# Mutating a minibinder against a MobB domain-containing protein

The target is the molybdopterin-guanine dinucleotide biosynthesis protein B (MobB) domain-containing protein from Eubacteriales.

Target sequence: MGYDFVDKKQKVIAVCGVKNSGKTTLLVRLVERLTRLGVKTAVIKHDGHDFACDIPGTDSFQMKEAGAYGTAVFSDNRIFVHKSGTKEREKELIKLFPEADIIFLEGMKESNYPKIEVIRGAVSEQPVSNPEGRFLIVTDRAAEGFEEPSAGLEEINIIAERILKVAGWKKNEQSWQ

Starting binder sequence: MSKKIVVVLPLTKEQVEELKSKTGELPVEHNGKQFLVLWSTLSGDVLAALIKDDEIIDVFDAELIEENGKYEVYVYDD

Folding the sequences together gives this model.
Amino acid sequence: MGYDFVDKKQKVIAVCGVKNSGKTTLLVRLVERLTRLGVKTAVIKHDGHDFACDIPGTDSFQMKEAGAYGTAVFSDNRIFVHKSGTKEREKELIKLFPEADIIFLEGMKESNYPKIEVIRGAVSEQPVSNPEGRFLIVTDRAAEGFEEPSAGLEEINIIAERILKVAGWKKNEQSWQ
Amino acid sequence: MSKKIVVVLPLTKEQVEELKSKTGELPVEHNGKQFLVLWSTLSGDVLAALIKDDEIIDVFDAELIEENGKYEVYVYDD
């Protein structure tokens, strides 16, 4: 197991931080950057409150409001799925994205997934995530205050590539030659 | 430290200034290969990405060495 080639299998990276740290803003910008570089990403977010993502008035929304346990809508280019009353864990959701190169988890601060933590000095002073697996602090504070390497809040390009480096991501081993 | 040098990218002073600008990135062609060099103003961290057909192929740790009027990015493989 230890000397296998770096393969093309997906890698999972958590993005953590307290409420209002800017983790969602950072993640959106990371997805934009990585997509431009040809990296296929997926994002899994745990929302601690109930949520609504379906558009009122659509056929799928009406069927859900009529009591359907689940709905699915598809076209040639995309799918949308809703299921109610489930306690899906992130590991089951990861399986929905076998084509993704990188899967981001927004949250999961207690886990030992590889993770970055966002620290905006106006909101928090210290990391809150499990230090196991934490490889980067993204912050507007001085770098000396943290054990992990750090990068600035606006340094999206190097953060994205540090993520790829840590994930061991390679596009295609044959293309290096 | 078991880093091995993959390549050394010579830079001009103007290229170093561009690398350290607010974008923090510099495209570099060397021996028919395209690299994108990145620099963090917060930490001084340096990375080099290998680019092919406008897509990222691989990412390496790197180091910017400035001495005796020469500027070089050492690209490492671990």
């Amino acid at each position: 197991m230890g000397y296998d080639f770096v393969d093309k299998k997906q890698k999972v990276i958590a993005v953590c931080g307290v409420k209002n740290s800017g983790k969602t803003t950072l993640l959106v910008r990371l997805v934009e950057r990585l997509t431009r570089l040809g990296v296929k990403t997926a994002v899994i977010k745990h929302d601690g409150h109930d949520f609504a993502c379906d558009i009122p008035g659509t056929d799928s929304f009406q069927m859900k409001e009529a009591g359907a346990y689940g709905t699915a809508v598809f076209s040639d280019n995309r799918i949308f799925v809703h299921k109610s009353g489930t306690k899906e864990r992130e590991k089951e959701l990861i399986k929905l994205f076998p084509e993704a190169d990188i899967i981001f988890l927004e949250g999961m601060k207690e886990s030992n997934y590889p993770k970055i933590e966002v620290i905006r000095g106006a909101v928090s002073e210290q990391p809150v995530s499990n230090p196991e697996g934490r490889f980067l602090i993204v912050t507007d504070r001085a770098a000396e205050g943290f054990e992990e390497p750090s990068a600035g809040l606006e340094e999206i390009n190097i953060i994205a590539e540090r993520i790829l480096k840590v994930a061991g991501w390679k596009k295609n081993e044959q293309s290096w030659q | 430290m078991s880093k091995k040098i993959v390549v050394v990218l010579p830079l001009t002073k103007e290229q170093v200034e561009e690398l350290k600008s607010k974008t923090g990135e510099l495209p570099v062609e060397h021996n028919g290969k395209q690299f994108l060099v990145l620099w963090s103003t917060l930490s001084g961290d340096v990375l080099a990405a290998l680019i092919k057909d406008d897509e990222i192929i691989d990412v390496f740790d790197a180091e910017l060495i400035e001495e005796n009027g020469k500027y070089e990015v050492y690209v490492y493989d671990d």

All structures and binding effects here are computed predictions, not measurements.

## Mutant 1

Is changing the binder's leucine 38 to lysine and isoleucine 57 to glutamine expected to keep, gain or lose binding?

Prediction: Likely to lose binding heavily, so the start remains the working design. Binder Leu38, on strand 3, rests against target Asn157, Ile158 and Glu161, while binder Ile57, on strand 5, meets target Lys171. The mutant cannot be placed reliably. Burying a charge beside target Ile158 may be costly, but neither mutation is tested alone.

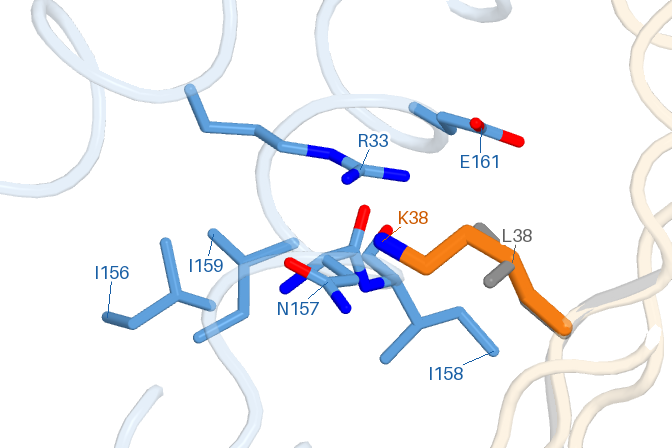
Leucine 38 to lysine, overlaid on the earlier pose, with the old side chain gray, the new one orange and target residues, including Ile158 and Glu161, blue. Only one of the repeated predictions is pictured each time, with dashes for its possible hydrogen bonds; the text counts only contacts that most of the models share.

## Mutant 2

Compared with the working design, does threonine 41 to serine improve predicted binding?

Prediction: Yes, it improves, and Ser41 is carried forward. Either residue in this binder loop makes backbone and side-chain hydrogen bonds to target Glu155. Elsewhere, binder Asp78 loses its salt bridge to target Lys165. These contacts do not explain why shedding a methyl group helps.

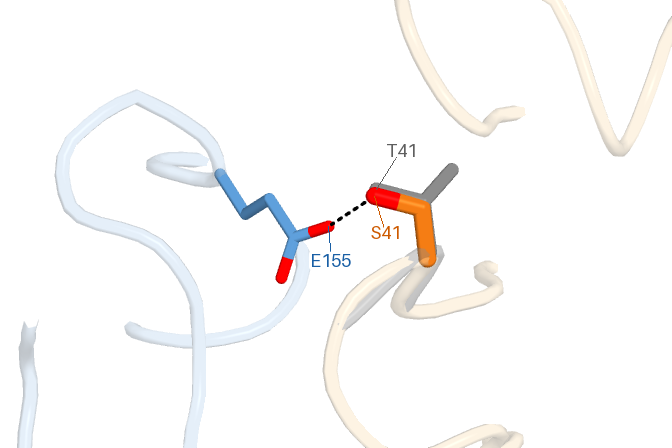
Threonine 41 to serine beside target Glu155.

## Mutant 3

With phenylalanine 60 to tyrosine, would the modelled binder hold on more firmly?

Prediction: No, about as firmly as before, so Phe60 stays. On strand 5, phenylalanine grazes target Ser175 and Trp176, and tyrosine grazes target Lys165 and Trp176. The added hydroxyl appears to find little to do.

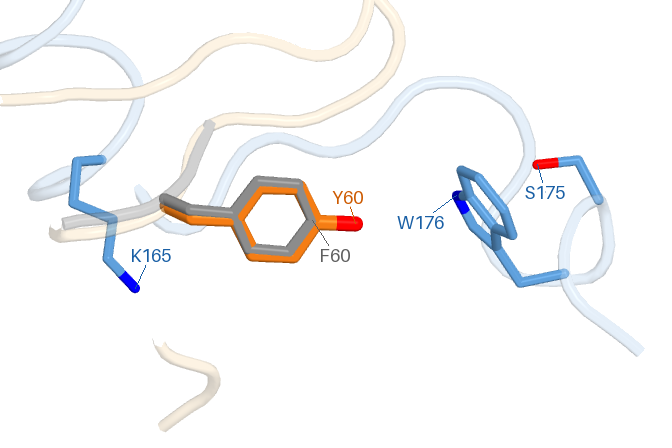
Phenylalanine 60 to tyrosine near target Lys165, Ser175 and Trp176.

## Mutant 4

Do lysine 4 to arginine and isoleucine 57 to leucine help or harm predicted binding?

Prediction: Neither, really, and the pair is dropped. Binder position 4, on strand 1, makes no lasting target contact either way. Binder Leu57 adds contact with target Gln174 and preserves the packing and backbone hydrogen bond with target Lys171, as suits a conservative swap.

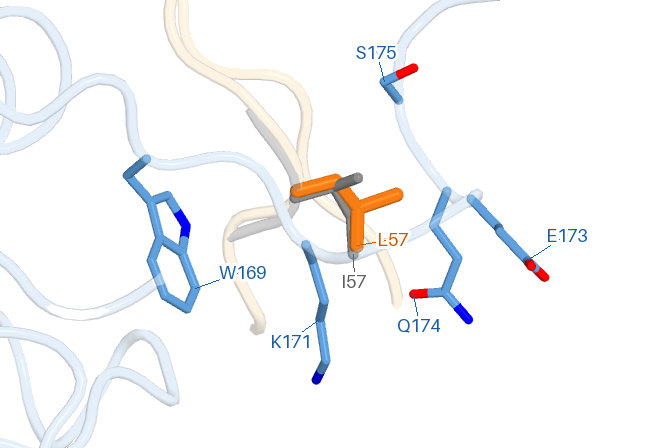
Isoleucine 57 to leucine near target Lys171 and Gln174.

## Mutant 5

Does combining leucine 42 to lysine, isoleucine 57 to valine and phenylalanine 60 to methionine gain or lose computed affinity?

Prediction: Neither gain nor loss, so the working design stands. Like leucine, the binder's loop residue Lys42 lies along target Ser150, Ala151 and Gly152, but it also reaches Ala143 and hydrogen-bonds to the Arg141 backbone. Binder Val57 shifts its packing from target Lys171 to Gln174, and binder Met60 settles against target Trp176. Extra contacts need not bring a net benefit.

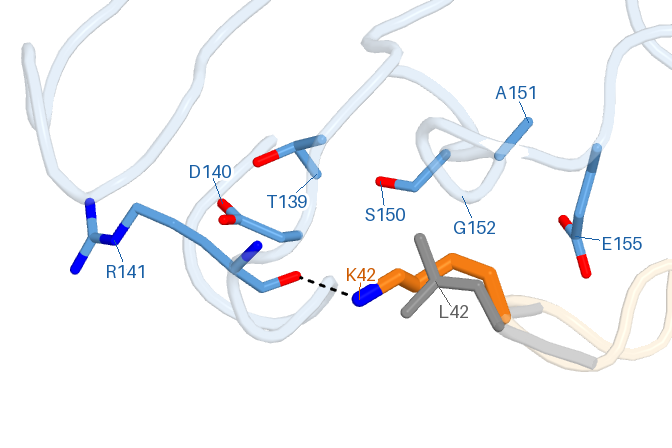
Leucine 42 to lysine near target Arg141, Ser150 and Ala151.

## Mutant 6

Is aspartate 45 to glutamate expected to keep, gain or lose binding?

Prediction: Likely to lose binding, so it is discarded. Binder Asp45, on strand 4, touches target Ile158 and forms a salt bridge with target Arg162. Glutamate keeps the bridge but loses the Ile158 contact. That packing may matter more than the new salt bridges from binder Asp61 and Asp78 to target Lys165.

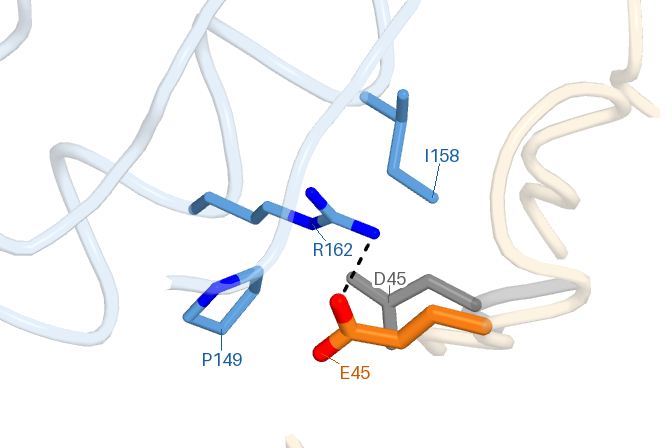
Aspartate 45 to glutamate near target Pro149, Ile158 and Arg162.

## Mutant 7

Do serine 43 to glutamine and leucine 50 to arginine improve predicted binding?

Prediction: No, it declines sharply, and neither is kept. The binder's loop residue Gln43 retains serine's hydrogen bond to the target Ser150 backbone and adds packing against target Ala143, Pro149 and Ser150. Binder Leu50, on strand 4, only brushes target Ser175 and Trp176, and arginine makes no persistent contact. The contacts leave the decline unexplained, though arginine might disturb the binder's own fold.

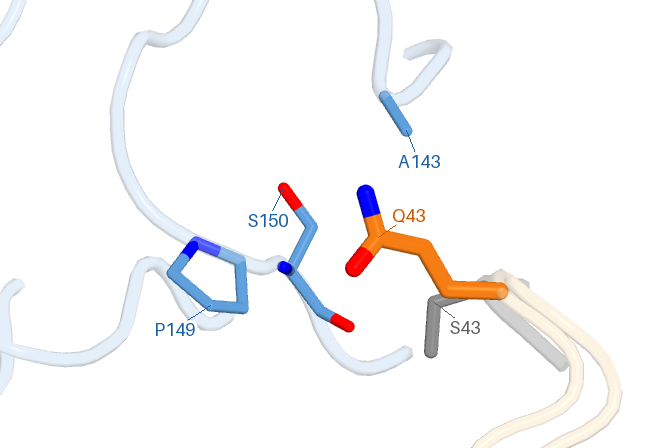
Serine 43 to glutamine near target Ala143, Pro149 and Ser150.

## Mutant 8

With tryptophan 39 to tyrosine, aspartate 45 to tyrosine and isoleucine 57 to leucine, would the modelled grip be firmer?

Prediction: Yes, firmer, and all three join the working design. Binder Tyr45 trades the salt bridge with target Arg162 for a hydrogen bond and lies across target Pro149, Ile158 and Arg162. Binder position 39, on strand 3, still skims target Ile158, while binder Leu57 adds contact with target Trp176. Covering a nonpolar patch with the Tyr45 ring is a plausible cause, but its effect is not isolated.

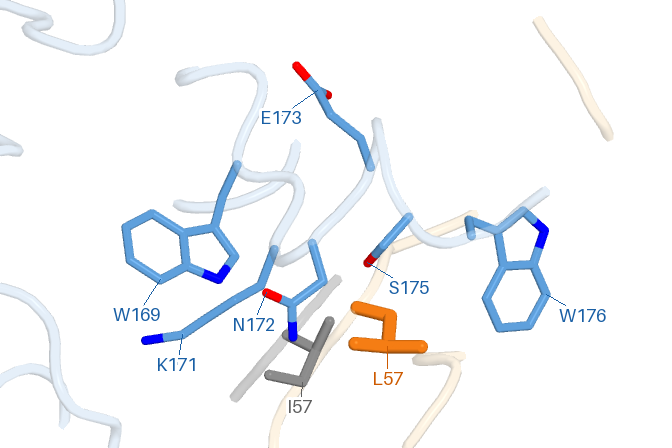
Isoleucine 57 to leucine near target Lys171 and Trp176.

## Mutant 9

Does glutamate 63 to lysine help or harm predicted binding?

Prediction: Neither, really, so Glu63 stays. Neither side chain at this strand 5 position engages the target consistently, which probably makes the charge reversal harmless.

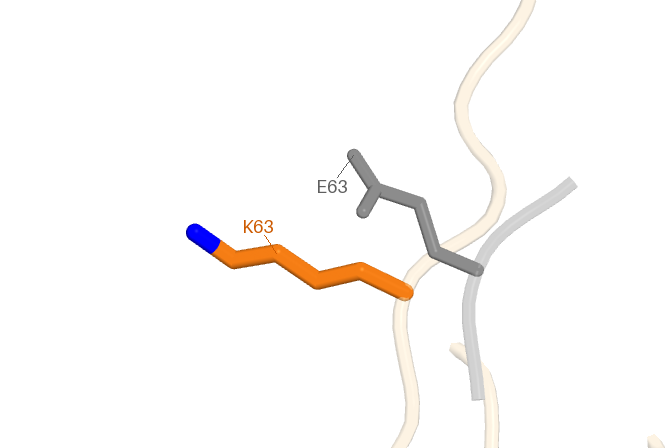
Glutamate 63 to lysine, with no target residue close enough to draw.

## Mutant 10

Does tyrosine 45 to leucine gain or lose computed affinity?

Prediction: Neither gain nor loss, and Tyr45 remains. Leucine still covers target Pro149 and Ile158 but gives up the packing and hydrogen bond with target Arg162. This suggests that nonpolar coverage matters more here than the polar link.

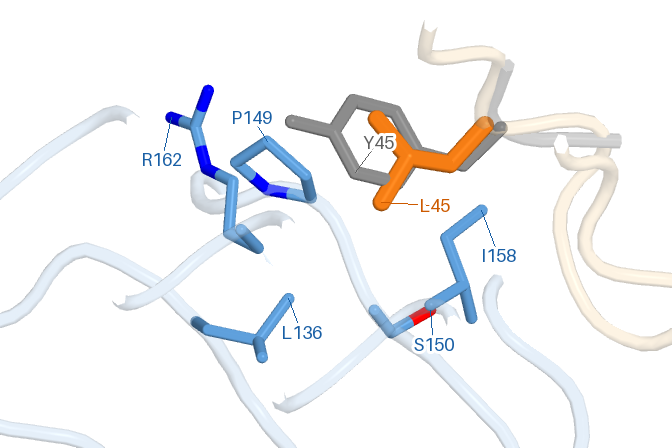
Tyrosine 45 to leucine near target Pro149, Ile158 and Arg162.

## Mutant 11

Are leucine 38 to lysine, tyrosine 39 to leucine and tyrosine 45 to serine expected to keep, gain or lose binding?

Prediction: Likely to lose a great deal, so all are dropped. No dependable bound arrangement emerges. Binder Tyr39 has little contact to lose, so suspicion falls on the charge replacing Leu38 beside target Ile158 and on serine being too small to cover target Pro149 and Ile158.

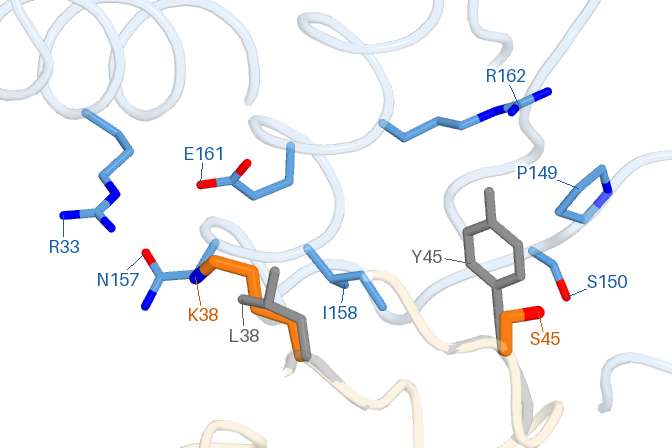
Leucine 38 to lysine and tyrosine 45 to serine, overlaid on the earlier pose, near target Pro149, Ile158 and Glu161.

## Mutant 12

Does aspartate 77 to glutamate improve predicted binding?

Prediction: No, it is on a par, and Asp77 stays. This strand 6 position has no stable target contact with either the shorter or the longer acid.

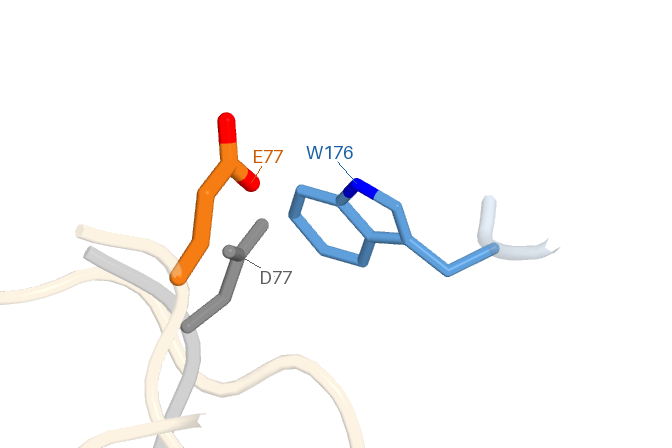
Aspartate 77 to glutamate, shown with target Trp176.

## Mutant 13

With leucine 38 to valine, leucine 42 to arginine and leucine 47 to phenylalanine, would the modelled binder hold on more firmly?

Prediction: No, about as firmly, so none is adopted. Binder Val38 keeps leucine's partners. Binder Phe47, on strand 4, keeps target Ile158, Glu161 and Arg162 and adds Lys165. Binder Arg42 gains hydrogen bonds to target Ser150 and the Arg141 backbone, but its loop loses others to target Glu155 and Ser150. Gains and losses may cancel.

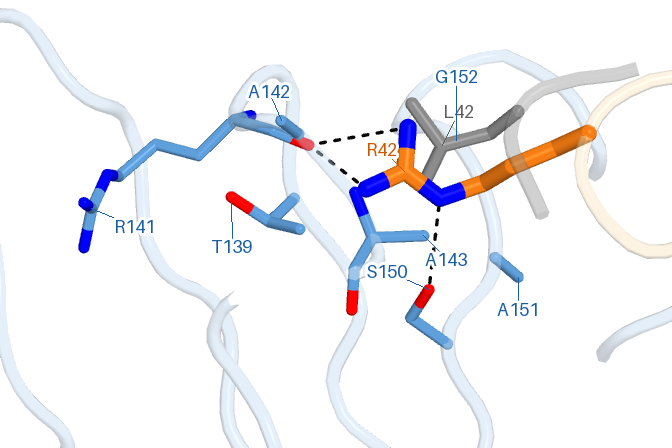
Leucine 42 to arginine near target Arg141, Ala143 and Ser150.

## Mutant 14

Do leucine 38 to phenylalanine, tyrosine 45 to glutamate and leucine 47 to phenylalanine help or harm predicted binding?

Prediction: They harm it greatly and are discarded. All three original binder residues touch target Ile158, and the mutant has no trustworthy placement. Phe47 is tolerated alongside Val38 in mutant 13, so two new rings may crowd the target helix, while glutamate probably covers it poorly.

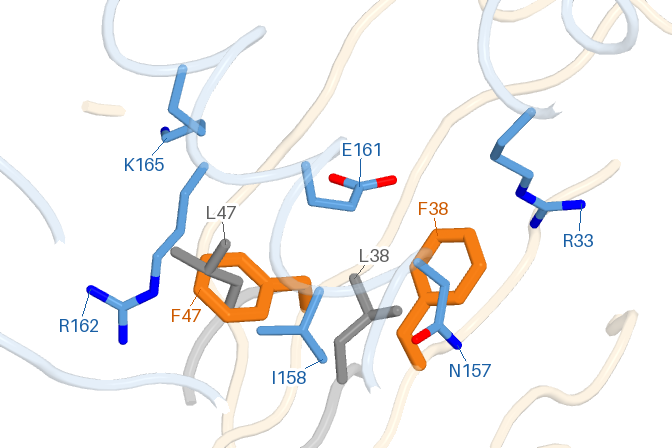
Leucine 47 to phenylalanine and leucine 38 to phenylalanine near target Ile158, Glu161 and Arg162.

## Mutant 15

Does pairing alanine 49 to serine with valine 59 to isoleucine gain or lose computed affinity?

Prediction: It gains affinity, and both enter the working design. On strand 4, binder Ala49 scarcely reaches target Glu161, whereas serine's hydroxyl hydrogen-bonds to it. On strand 5, the larger Ile59 keeps valine's contacts with target Glu161 and Lys165 and adds the nonpolar Leu164. Either or both could be responsible.

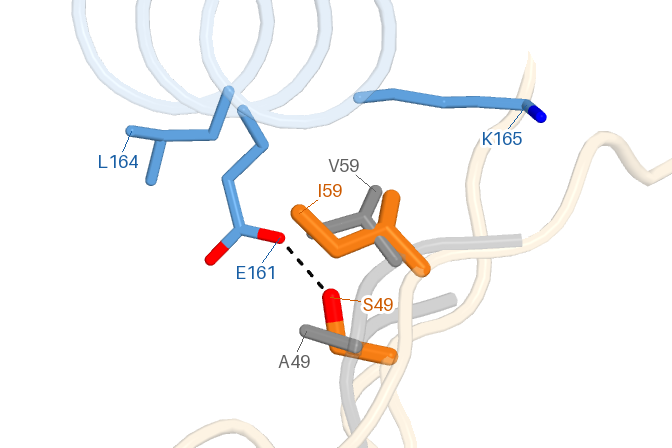
Valine 59 to isoleucine and alanine 49 to serine near target Glu161, Leu164 and Lys165.

## Mutant 16

Are serine 41 to lysine, leucine 42 to valine and tyrosine 45 to asparagine expected to keep, gain or lose binding?

Prediction: Likely to lose binding heavily, so the working design stands. Binder Lys41 keeps only the backbone hydrogen bond to target Glu155. The shorter Val42 loses target Thr139 and Ser150, and binder Asn45 retains target Pro149 but loses Ile158 and Arg162. The combined thinning of contacts probably explains the decline.

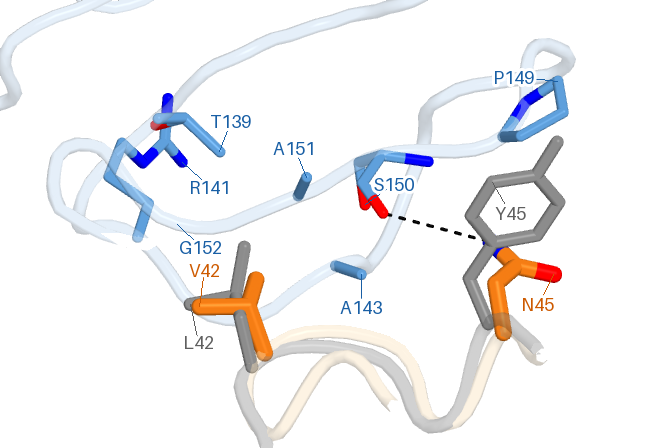
Leucine 42 to valine and tyrosine 45 to asparagine near target Thr139, Pro149 and Ser150.

## What does this target want from a binder?

The best design is mutant 15, predicted to bind far better than the start. It carries the new residues Tyr39, Ser41, Tyr45, Ser49, Leu57 and Ile59.

Final binder sequence: MSKKIVVVLPLTKEQVEELKSKTGELPVEHNGKQFLVLYSSLSGYVLASLIKDDEILDIFDAELIEENGKYEVYVYDD

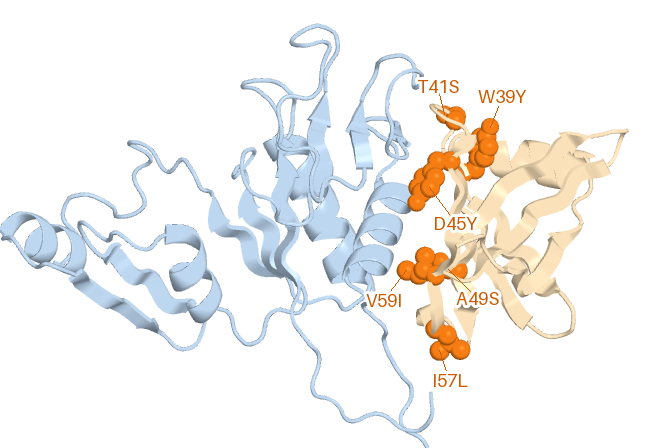
The final complex, with the target pale blue, the binder pale orange and side chains that differ from the start as orange spheres.

The predictions favor nonpolar side chains against the target helix from Ile158 to Lys165 and nearby Pro149. On the binder, that means leucine or perhaps valine at 38, tyrosine or leucine at 45, leucine at 47, and isoleucine at 59, paired with a serine at 49 that bonds to target Glu161.

Around this core, they favor small hydroxyl side chains: binder Ser40 and Ser41 bond to target Glu155, and binder Ser43 to the target Ser150 backbone. Binder position 42 accepts leucine or, in the combinations tried, a long basic residue. Binder Asp58 and Asp61 complement target Lys170 and Arg162, though neither is varied.

The predictions disfavor glutamate at binder position 45. With less certainty, because the mutations come in groups, they also disfavor serine or asparagine there, lysine or phenylalanine at 38, Gln43 with Arg50, and Lys41 with Val42. Mutations away from the interface, at 63 and 77, offer no predicted gain.